The starting design was a nanobody of 113 residues, set against a largely helical surface of a YgaB family protein from Bacillus alveayuensis. All structures and binding effects described here were predicted by computer, and none was measured in the laboratory.

The target sequence, possibly a single domain of the protein, was: MQSRFDQLVREQLATMEKLLFIQGEMERCQQLQTLLQDDEMIQEVESQISEMRQQLHNIQKTFERQTEEVIKTYQLEHI

The starting nanobody was: DVQLVESGGGLVQPGGSLRLSCAASESTIKMATMAWYRQGPGEQRELVAVILLGGRTAYADSVKGRFTISRDNAKNMVYLLMSNLRPEDTAVYYCNRDVNDPWGQGTQVTVSS

A model of the two together, with the target as the first chain:
């Protein structure tokens, strides 16, 4: 069984990768949106962007919590 | 940079069908949000279909009901199934992940009446 610190860091890194992926996808959708003329296409892309904004908010809160746990665990394991 | 390779084009009669394929040269790049464009003779490149991260799709009015975009995550492939083809669908078709990335060679679709 790997240490709790190592486990928490791996979870934090996975959350960071997910955050970066969603940010990139949102930027690509926003760029695509500037090319759209069809109302249905515009509406679908706007809905997807809105969903991604909510995902980013949730992921950021998760990352903040994980950061606190990593710091707390490091302090306990090195004191 | 992602390199995308389009394939599956050809010569087809009106009313016919073709399936275009879009492959990434690097398997580590996740093909999530993808779009198909086309450029007819003497025309500007136009957006035809898009598939978004969650699987949402949208189509230009000119192809709605006839074209279907899909993604196979296991193969890291995106497809454009074209049905009931018309002469005005004649164009070079391109797939693209990011409009800032280089465009591929495209694949020629010719619908002869």
């Amino acid at each position: 069984m790997q240490s709790r610190f190592d486990q928490l860091v791996r979870e934090q890194l996975a959350t960071m990768e997910k955050l970066l992926f969603i940010q990139g996808e949102m930027e690509r959708c926003q760029q695509l949106q500037t090319l759209l003329q069809d109302d249905e296409m515009i509406q679908e892309v706007e809905s997807q962007i809105s969903e991604m904004r909510q995902q980013l908010h949730n992921i950021q809160k998760t990352f903040e919590r994980q950061t606190e746990e990593v710091i707390k665990t490091y302090q306990l394991e090195h004191i | 940079d992602v390199q995308l390779v389009e394939s599956g084009g050809g010569l087809v009669q009106p009313g016919g069908s073709l399936r275009l394929s879009c492959a990434a040269s690097e398997s580590t790049i996740k093909m999530a949000t993808m779009a198909w464009y086309r450029q007819g003779p003497g025309e500007q490149r136009e957006l035809v279909a898009v598939i978004l991260l969650g699987g949402r799709t949208a189509y230009a009015d000119s192809v709605k009901g006839r074209f279907t975009i899909s993604r196979d995550n296991a193969k890291n492939m995106v497809y454009l199934l074209m049905s009931n083809l018309r002469p005005e669908d004649t164009a070079v078709y391109y797939c693209n992940r990011d409009v800032n990335d280089p465009w591929g060679q495209g694949t020629q679709v010719t619908v002869s009446s």

Numbering runs sequentially along each chain, with no antibody scheme, and residues belong to the nanobody unless assigned to the target. In CDR1, Lys30 lay against target Phe21 and Thr33 hydrogen-bonded to target Glu25. CDR2 placed Val50, Leu52 and Leu53 against a stretch including target Leu32, Val45 and Met52, while Arg56 formed salt bridges with target Glu44 and Glu51. CDR3 met target Arg28, Gln31 and Leu35, and the framework reached target Asp38, Glu40 and Met41. Each mutant was built from and compared with the incumbent, the leading design at that point.

The first mutant changed alanine 32 to leucine and arginine 97 to serine. Ala32 had grazed target Phe21 and Glu25, while Arg97 had rested against target Arg28 despite their like charges. The mutant was a far poorer predicted binder. It could not be placed reliably on the target, so crowding by leucine could not be distinguished from loss of the arginine.

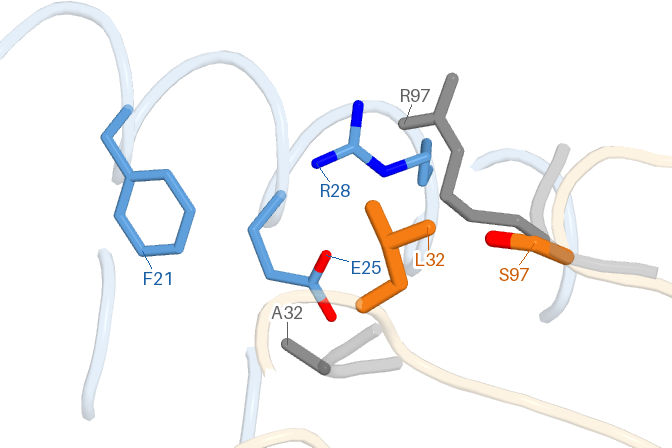
Alanine 32 to leucine and arginine 97 to serine near target Phe21, Glu25 and Arg28, with old side chains gray, new ones orange and target residues blue. Here and below, any dashes link polar atoms that lie close in one sampled model; the description keeps to bonds found in a majority of the models.

Next, in CDR2, threonine 57 went to asparagine and tyrosine 59 to phenylalanine. Thr57 had only brushed target Glu44, and Tyr59 target Asp38 and Met41. This pair came out ahead in the prediction and became the incumbent. The new residues made the same faint contacts, leaving the gain unexplained.

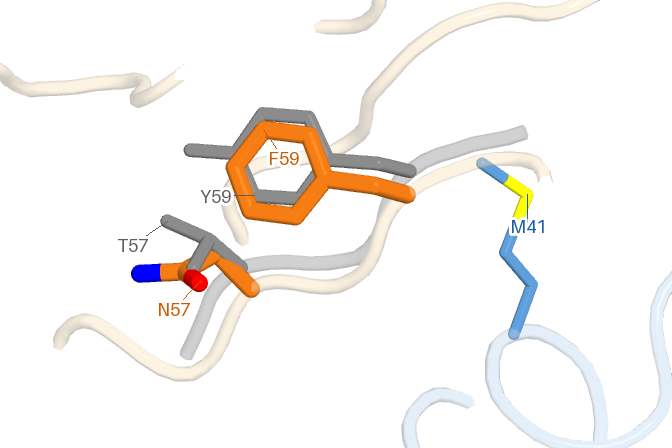
Tyrosine 59 to phenylalanine and threonine 57 to asparagine, with target Met41.

Leucine 53 to threonine altered a CDR2 residue that lay against target Phe21 and Glu25 and hydrogen-bonded through its backbone to target Gln48. The calculation disfavored it. Thr53 formed a hydrogen bond to target Glu25 but gave up leucine's contacts, suggesting that a larger nonpolar side chain was worth more here than a new polar bond.

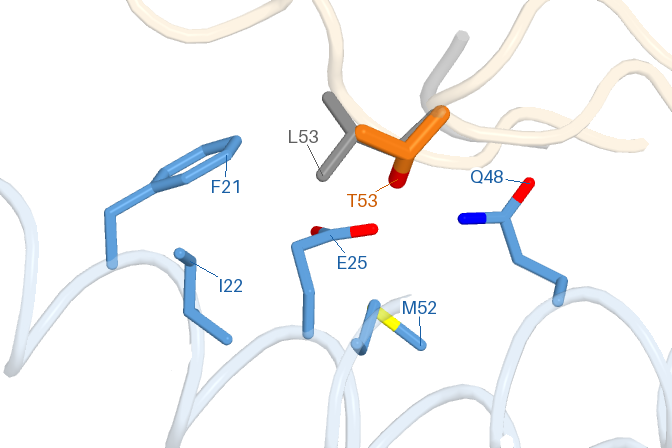
Leucine 53 to threonine among target Phe21, Ile22, Glu25, Gln48 and Met52.

Another mutant returned asparagine 57, at the fringe of target Glu44, to threonine and changed valine 99, which touched target Leu35, to proline. It came out behind in the prediction. Pro99 reached target Gln31 and Leu32 as well as Leu35, but Arg56 lost contact with target Gln48. Proline may have constrained CDR3 awkwardly, although the reversion could also have contributed.

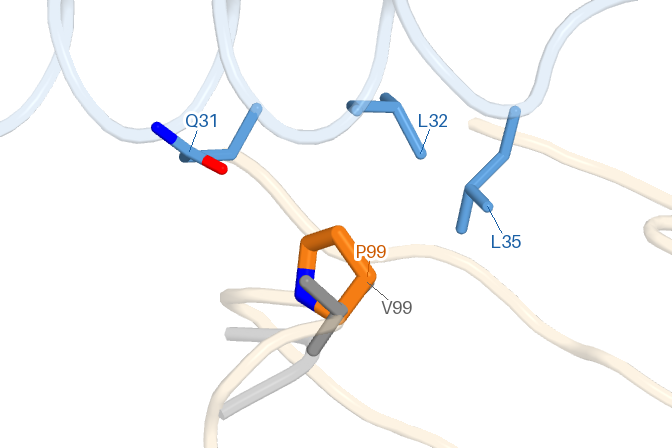
Valine 99 to proline beside target Gln31, Leu32 and Leu35.

Alanine 32 to tyrosine was then combined with arginine 56 to threonine and asparagine 57 to valine. Ala32 now sat against target Glu25, Arg56 paired with target Glu44 and Glu51, and Asn57 remained peripheral. The combination was computed to be highly unfavorable. No dependable arrangement emerged; added bulk at position 32 and the missing positive charge were both plausible causes.

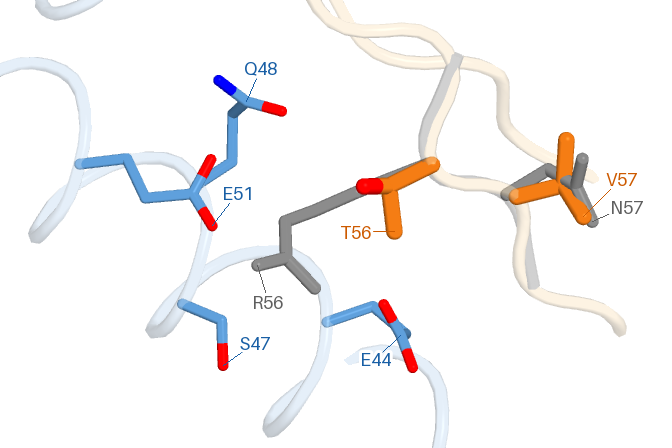
Arginine 56 to threonine and asparagine 57 to valine, laid onto the earlier design's pose, with target Glu44, Ser47, Gln48 and Glu51.

The following mutant carried lysine 30 to tyrosine, arginine 56 to leucine and arginine 97 to serine. The old residues had engaged target Phe21, the target's Glu44 and Glu51, and target Arg28, respectively. These mutations were predicted to diminish binding greatly, and the binding mode was uncertain. Stripping positive charge from a partner of this acidic surface was probably costly, though no single mutation could be blamed.

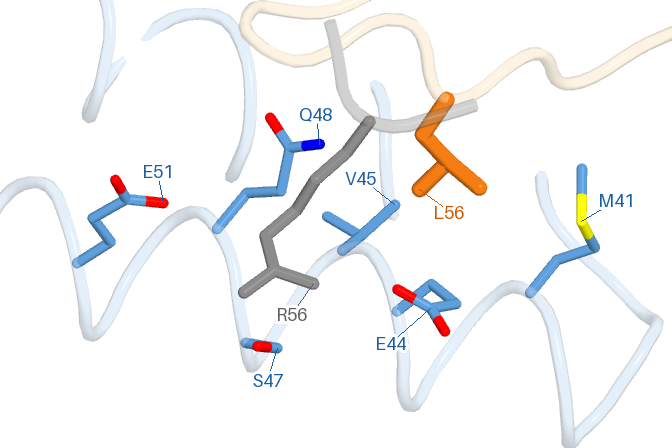
Arginine 56 to leucine amid target Met41, Glu44, Val45, Ser47, Gln48 and Glu51.

Threonine 33 to valine was tried alone. The threonine had hydrogen-bonded to target Glu25 through both backbone and side chain. The mutation was predicted to boost binding and was carried forward. Val33 kept the backbone bond and nestled against target Glu25, Arg28 and Cys29. Arg97 gained a salt bridge to target Glu25, and Leu53 shifted from target Phe21 toward target Gln48 and Met52, though Lys64 lost its salt bridge to target Asp38. Replacing a hydroxyl with a methyl preserves the branched shape, and it probably improved the nonpolar fit while freeing the glutamate for another partner.

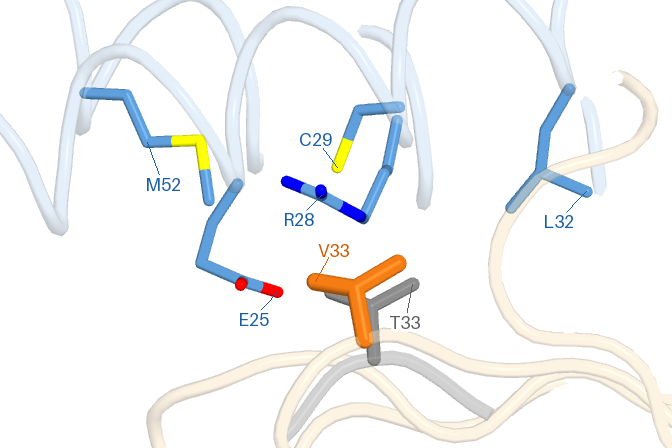
Threonine 33 to valine with target Glu25, Arg28, Cys29, Leu32 and Met52.

Alanine 32 to glycine removed a methyl group that now contacted target Phe21 and Glu25. Predicted binding was essentially unchanged, and the incumbent stayed. Gly32 only skimmed those residues, so the methyl apparently contributed little.

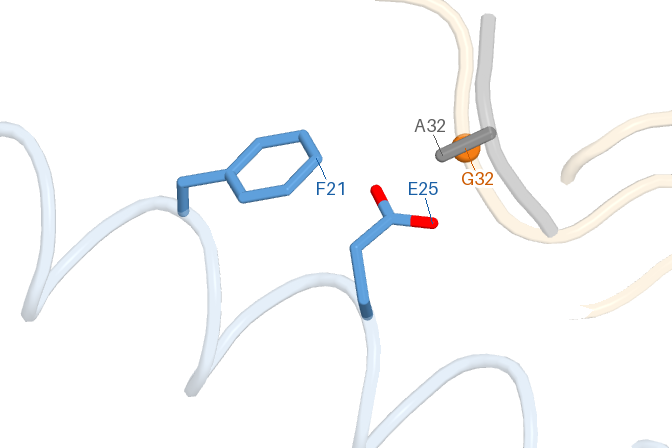
Alanine 32 to glycine beside target Phe21 and Glu25.

Valine 50 to isoleucine, leucine 52 to alanine and valine 99 to isoleucine came together. Val50 had touched target Leu32, Leu52 had covered target Glu44, Val45 and Gln48, and the backbone of Val99 had bonded to target Gln31. The calculation strongly disfavored this mutant. Ala52 retained only target Gln48, Ile50 met target Met41 and Glu44 instead of Leu32, and Ile99 lay against target Gln31 and Leu35. Lost nonpolar coverage at position 52 was a likely contributor, but was not isolated.

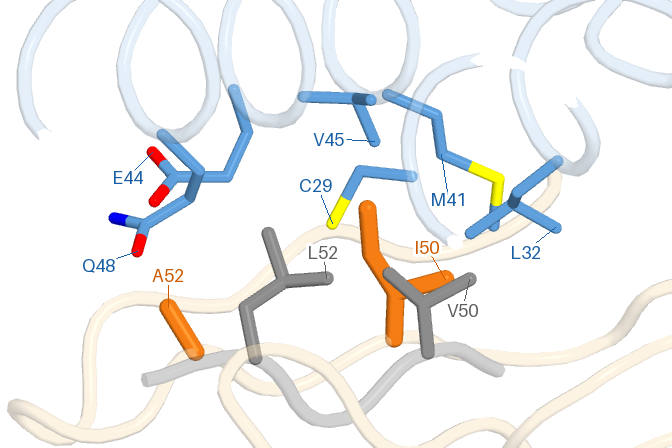
Leucine 52 to alanine and valine 50 to isoleucine, with target Cys29, Leu32, Met41, Glu44, Val45 and Gln48.

Leucine 53 to proline was paired with asparagine 57 to leucine. Leu53 had contacted target Gln48 and Met52, with a backbone bond to the former, whereas Asn57 had merely approached target Glu40 and Glu44. The pair fell far behind in the prediction. Pro53 still touched both of leucine's partners but lost the bond, consistent with proline's lack of an amide hydrogen. Leu57 found no lasting contact, and Lys30 and Ala32 came away from target Phe21.

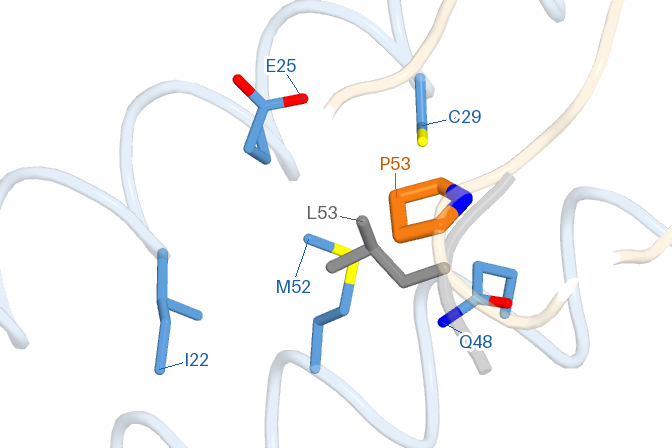
Leucine 53 to proline near target Ile22, Glu25, Cys29, Gln48 and Met52.

A further mutant changed valine 33 to glutamine, alanine 35 to proline and arginine 56 to phenylalanine. Val33 had fitted against target Glu25, Arg28 and Cys29, Ala35 had grazed target Leu32, and Arg56 had bridged target Glu44 and Glu51. The result was a much poorer predicted binder. Gln33 kept the backbone bond and Pro35 touched target Leu32, but Phe56 could only lean on target Glu44, and Leu52 lost target Glu44 and Val45. The missing salt bridges offered one explanation, and distortion by proline another.

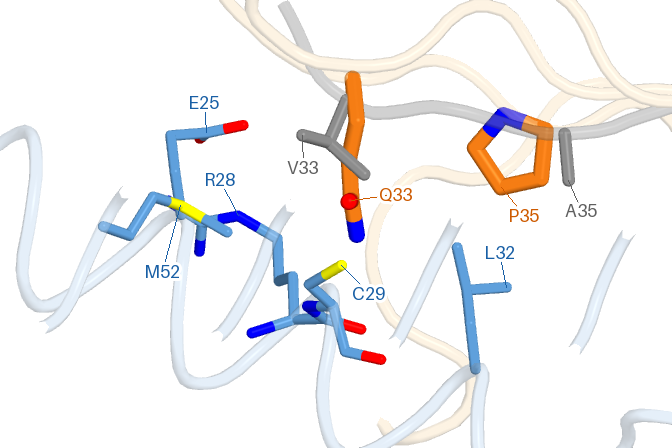
Valine 33 to glutamine and alanine 35 to proline, with target Glu25, Arg28, Cys29, Leu32 and Met52.

Phenylalanine 59 to leucine accompanied arginine 97 to glutamate and valine 99 to leucine. Phe59 had been marginal, Arg97 had paired with target Glu25 beside target Arg28, and Val99 had bonded to target Gln31. The set was computed to be very unfavorable, with no trustworthy placement on the target. Although glutamate might have complemented target Arg28, repulsion from target Glu25 may have outweighed that benefit.

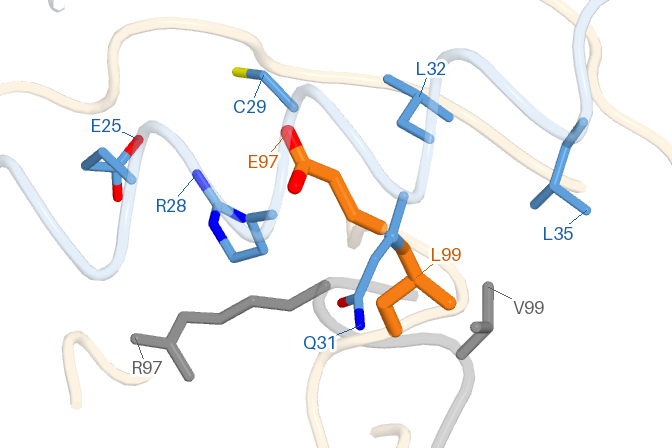
Arginine 97 to glutamate and valine 99 to leucine, with target Glu25, Arg28, Cys29, Gln31, Leu32 and Leu35.

Phenylalanine 59 to arginine was combined with aspartate 98 to glutamate and aspartate 101 to glycine. Phe59 had skirted target Asp38, Glu40 and Met41, Asp98 had hydrogen-bonded to target Gln31, and Asp101 had no persistent contact. The calculation favored this mutant, which became the incumbent. Arg59 formed a salt bridge with target Glu40 and the longer Glu98 formed one with target Arg28, while Gly101 stayed clear of the interface. Better charge matching was the likely reason, though the credit could not be divided.

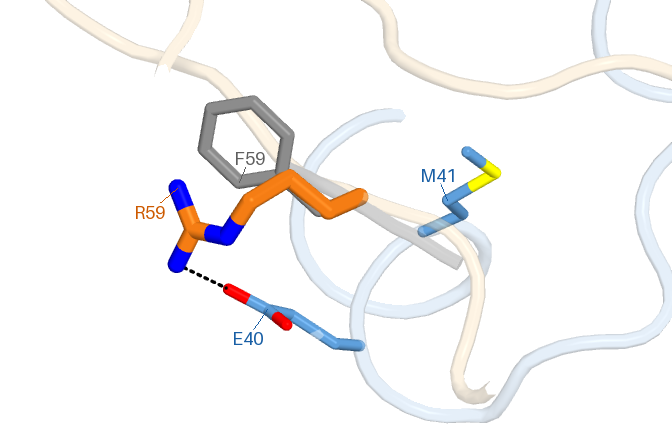
Phenylalanine 59 to arginine beside target Glu40 and Met41.

Isoleucine 29 to leucine, valine 33 to proline and arginine 59 to tyrosine followed. Ile29 had made no stable contact, Val33 had supplied the backbone bond to target Glu25, and Arg59 had paired with target Glu40. Together they were predicted to diminish binding severely. The complex was too uncertain to interpret, but proline cannot donate a backbone hydrogen bond, nor can tyrosine replace arginine's charge.

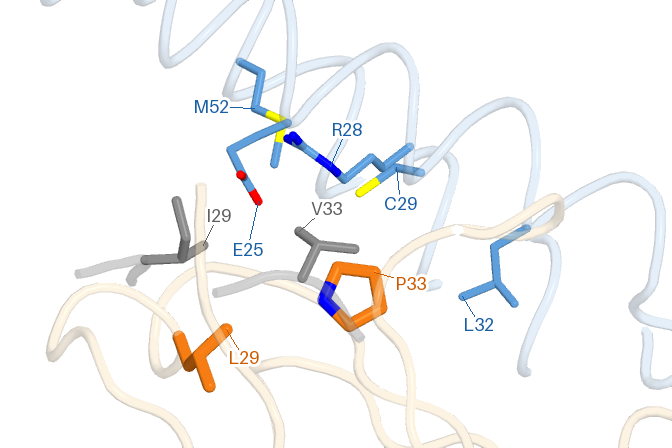
Valine 33 to proline and isoleucine 29 to leucine, with target Glu25, Arg28, Cys29, Leu32 and Met52.

Alanine 32 to histidine was joined by leucine 53 to asparagine and asparagine 57 to lysine. Ala32 had touched target Phe21 and Glu25, Leu53 target Phe21, Gln48 and Met52, and Asn57 very little. This mutant came out far behind in the prediction. The nanobody shifted, with His32 taking over the backbone bond to target Glu25 from Val33. Asn53 kept only its backbone bond to target Gln48, and Lys57 brushed target Met41. Extra bulk at position 32 and polarity at position 53 may both have unsettled the fit.

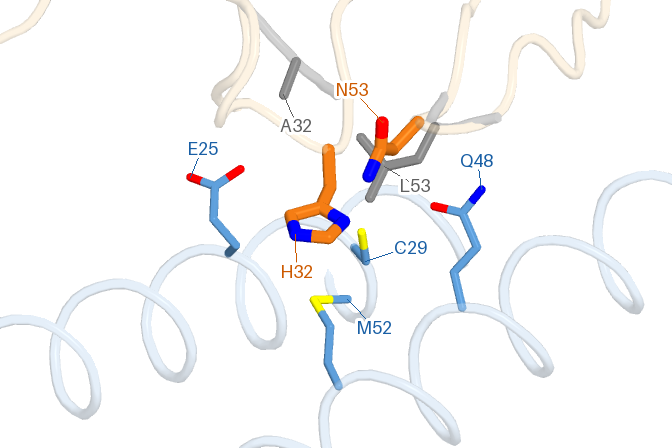
Alanine 32 to histidine and leucine 53 to asparagine, with the old binder laid onto the new pose, near target Glu25, Cys29, Gln48 and Met52.

Leucine 53 to lysine came with alanine 58 to serine and arginine 97 to histidine. Leu53 had the same partners as before, Ala58 lay against target Glu40, Met41 and Glu44, and Arg97 engaged target Glu25 and Arg28. The calculation heavily disfavored the combination, and the nanobody again moved. Lys53 scarcely reached target Gln48, Ser58 retained only target Met41, and His97 bonded to target Arg28 without pairing with target Glu25. The cost probably reflected both lost nonpolar contact and the lost salt bridge.

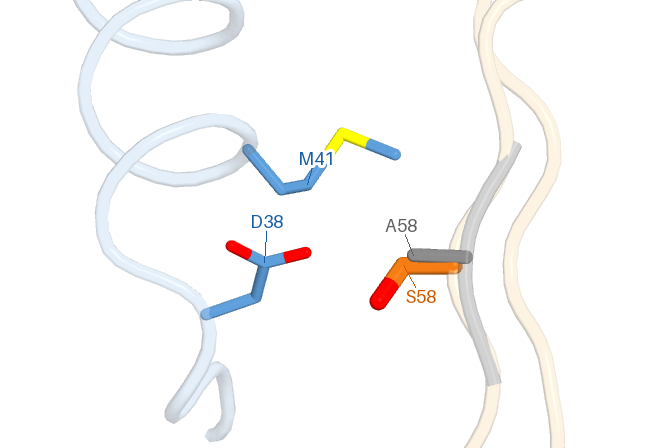
Alanine 58 to serine, with the old binder laid onto the new pose, near target Asp38 and Met41.

Arginine 59 to tyrosine was also tried with valine 99 to proline. Arg59 had paired with target Glu40, and Val99 had contacted target Gln31, Leu32 and Leu35. The mutant was a poorer predicted binder. Pro99 preserved those contacts, but Tyr59 lost the salt bridge, and Val50 and framework Tyr37 withdrew from target Leu32 and Leu35, respectively. Either the lost charge or a stiffer CDR3 could have been responsible.

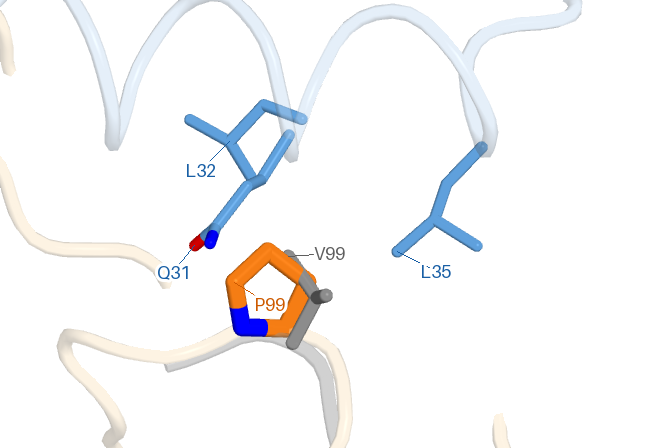
Valine 99 to proline against target Gln31, Leu32 and Leu35.

The best design overall therefore carried threonine 33 to valine, threonine 57 to asparagine, tyrosine 59 to arginine, aspartate 98 to glutamate and aspartate 101 to glycine. It was a far better predicted binder than the starting nanobody, and its interface was modelled with confidence.

Its sequence was: DVQLVESGGGLVQPGGSLRLSCAASESTIKMAVMAWYRQGPGEQRELVAVILLGGRNARADSVKGRFTISRDNAKNMVYLLMSNLRPEDTAVYYCNREVNGPWGQGTQVTVSS

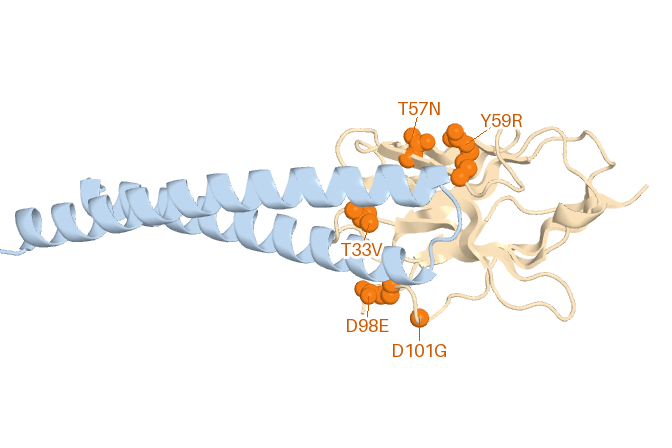
The whole final complex, with the target pale blue, the nanobody pale orange and side chains differing from the start as orange spheres.

For this target, the predictions favored a nonpolar center bordered by matched charges. The clearest evidence supported valine at position 33, near target Cys29 with its backbone bonded to target Glu25, and leucine at position 53, against target Phe21, Gln48 and Met52. Val50, Leu52 and Val99 covered target Leu32, Val45 and Leu35, while Ala58 met target Met41. Around them, the favored pattern placed Arg56 opposite target Glu44 and Glu51, Arg59 opposite target Glu40, Arg97 opposite target Glu25, and Glu98 opposite target Arg28. Position 32 tolerated alanine or glycine. The calculations argued against bulk at position 32, a shortened side chain at 52, polar residues at 53, removal of these arginines, and proline at 33, 35, 53 or 99, although most of these cautions rested on mutations tested only in combination.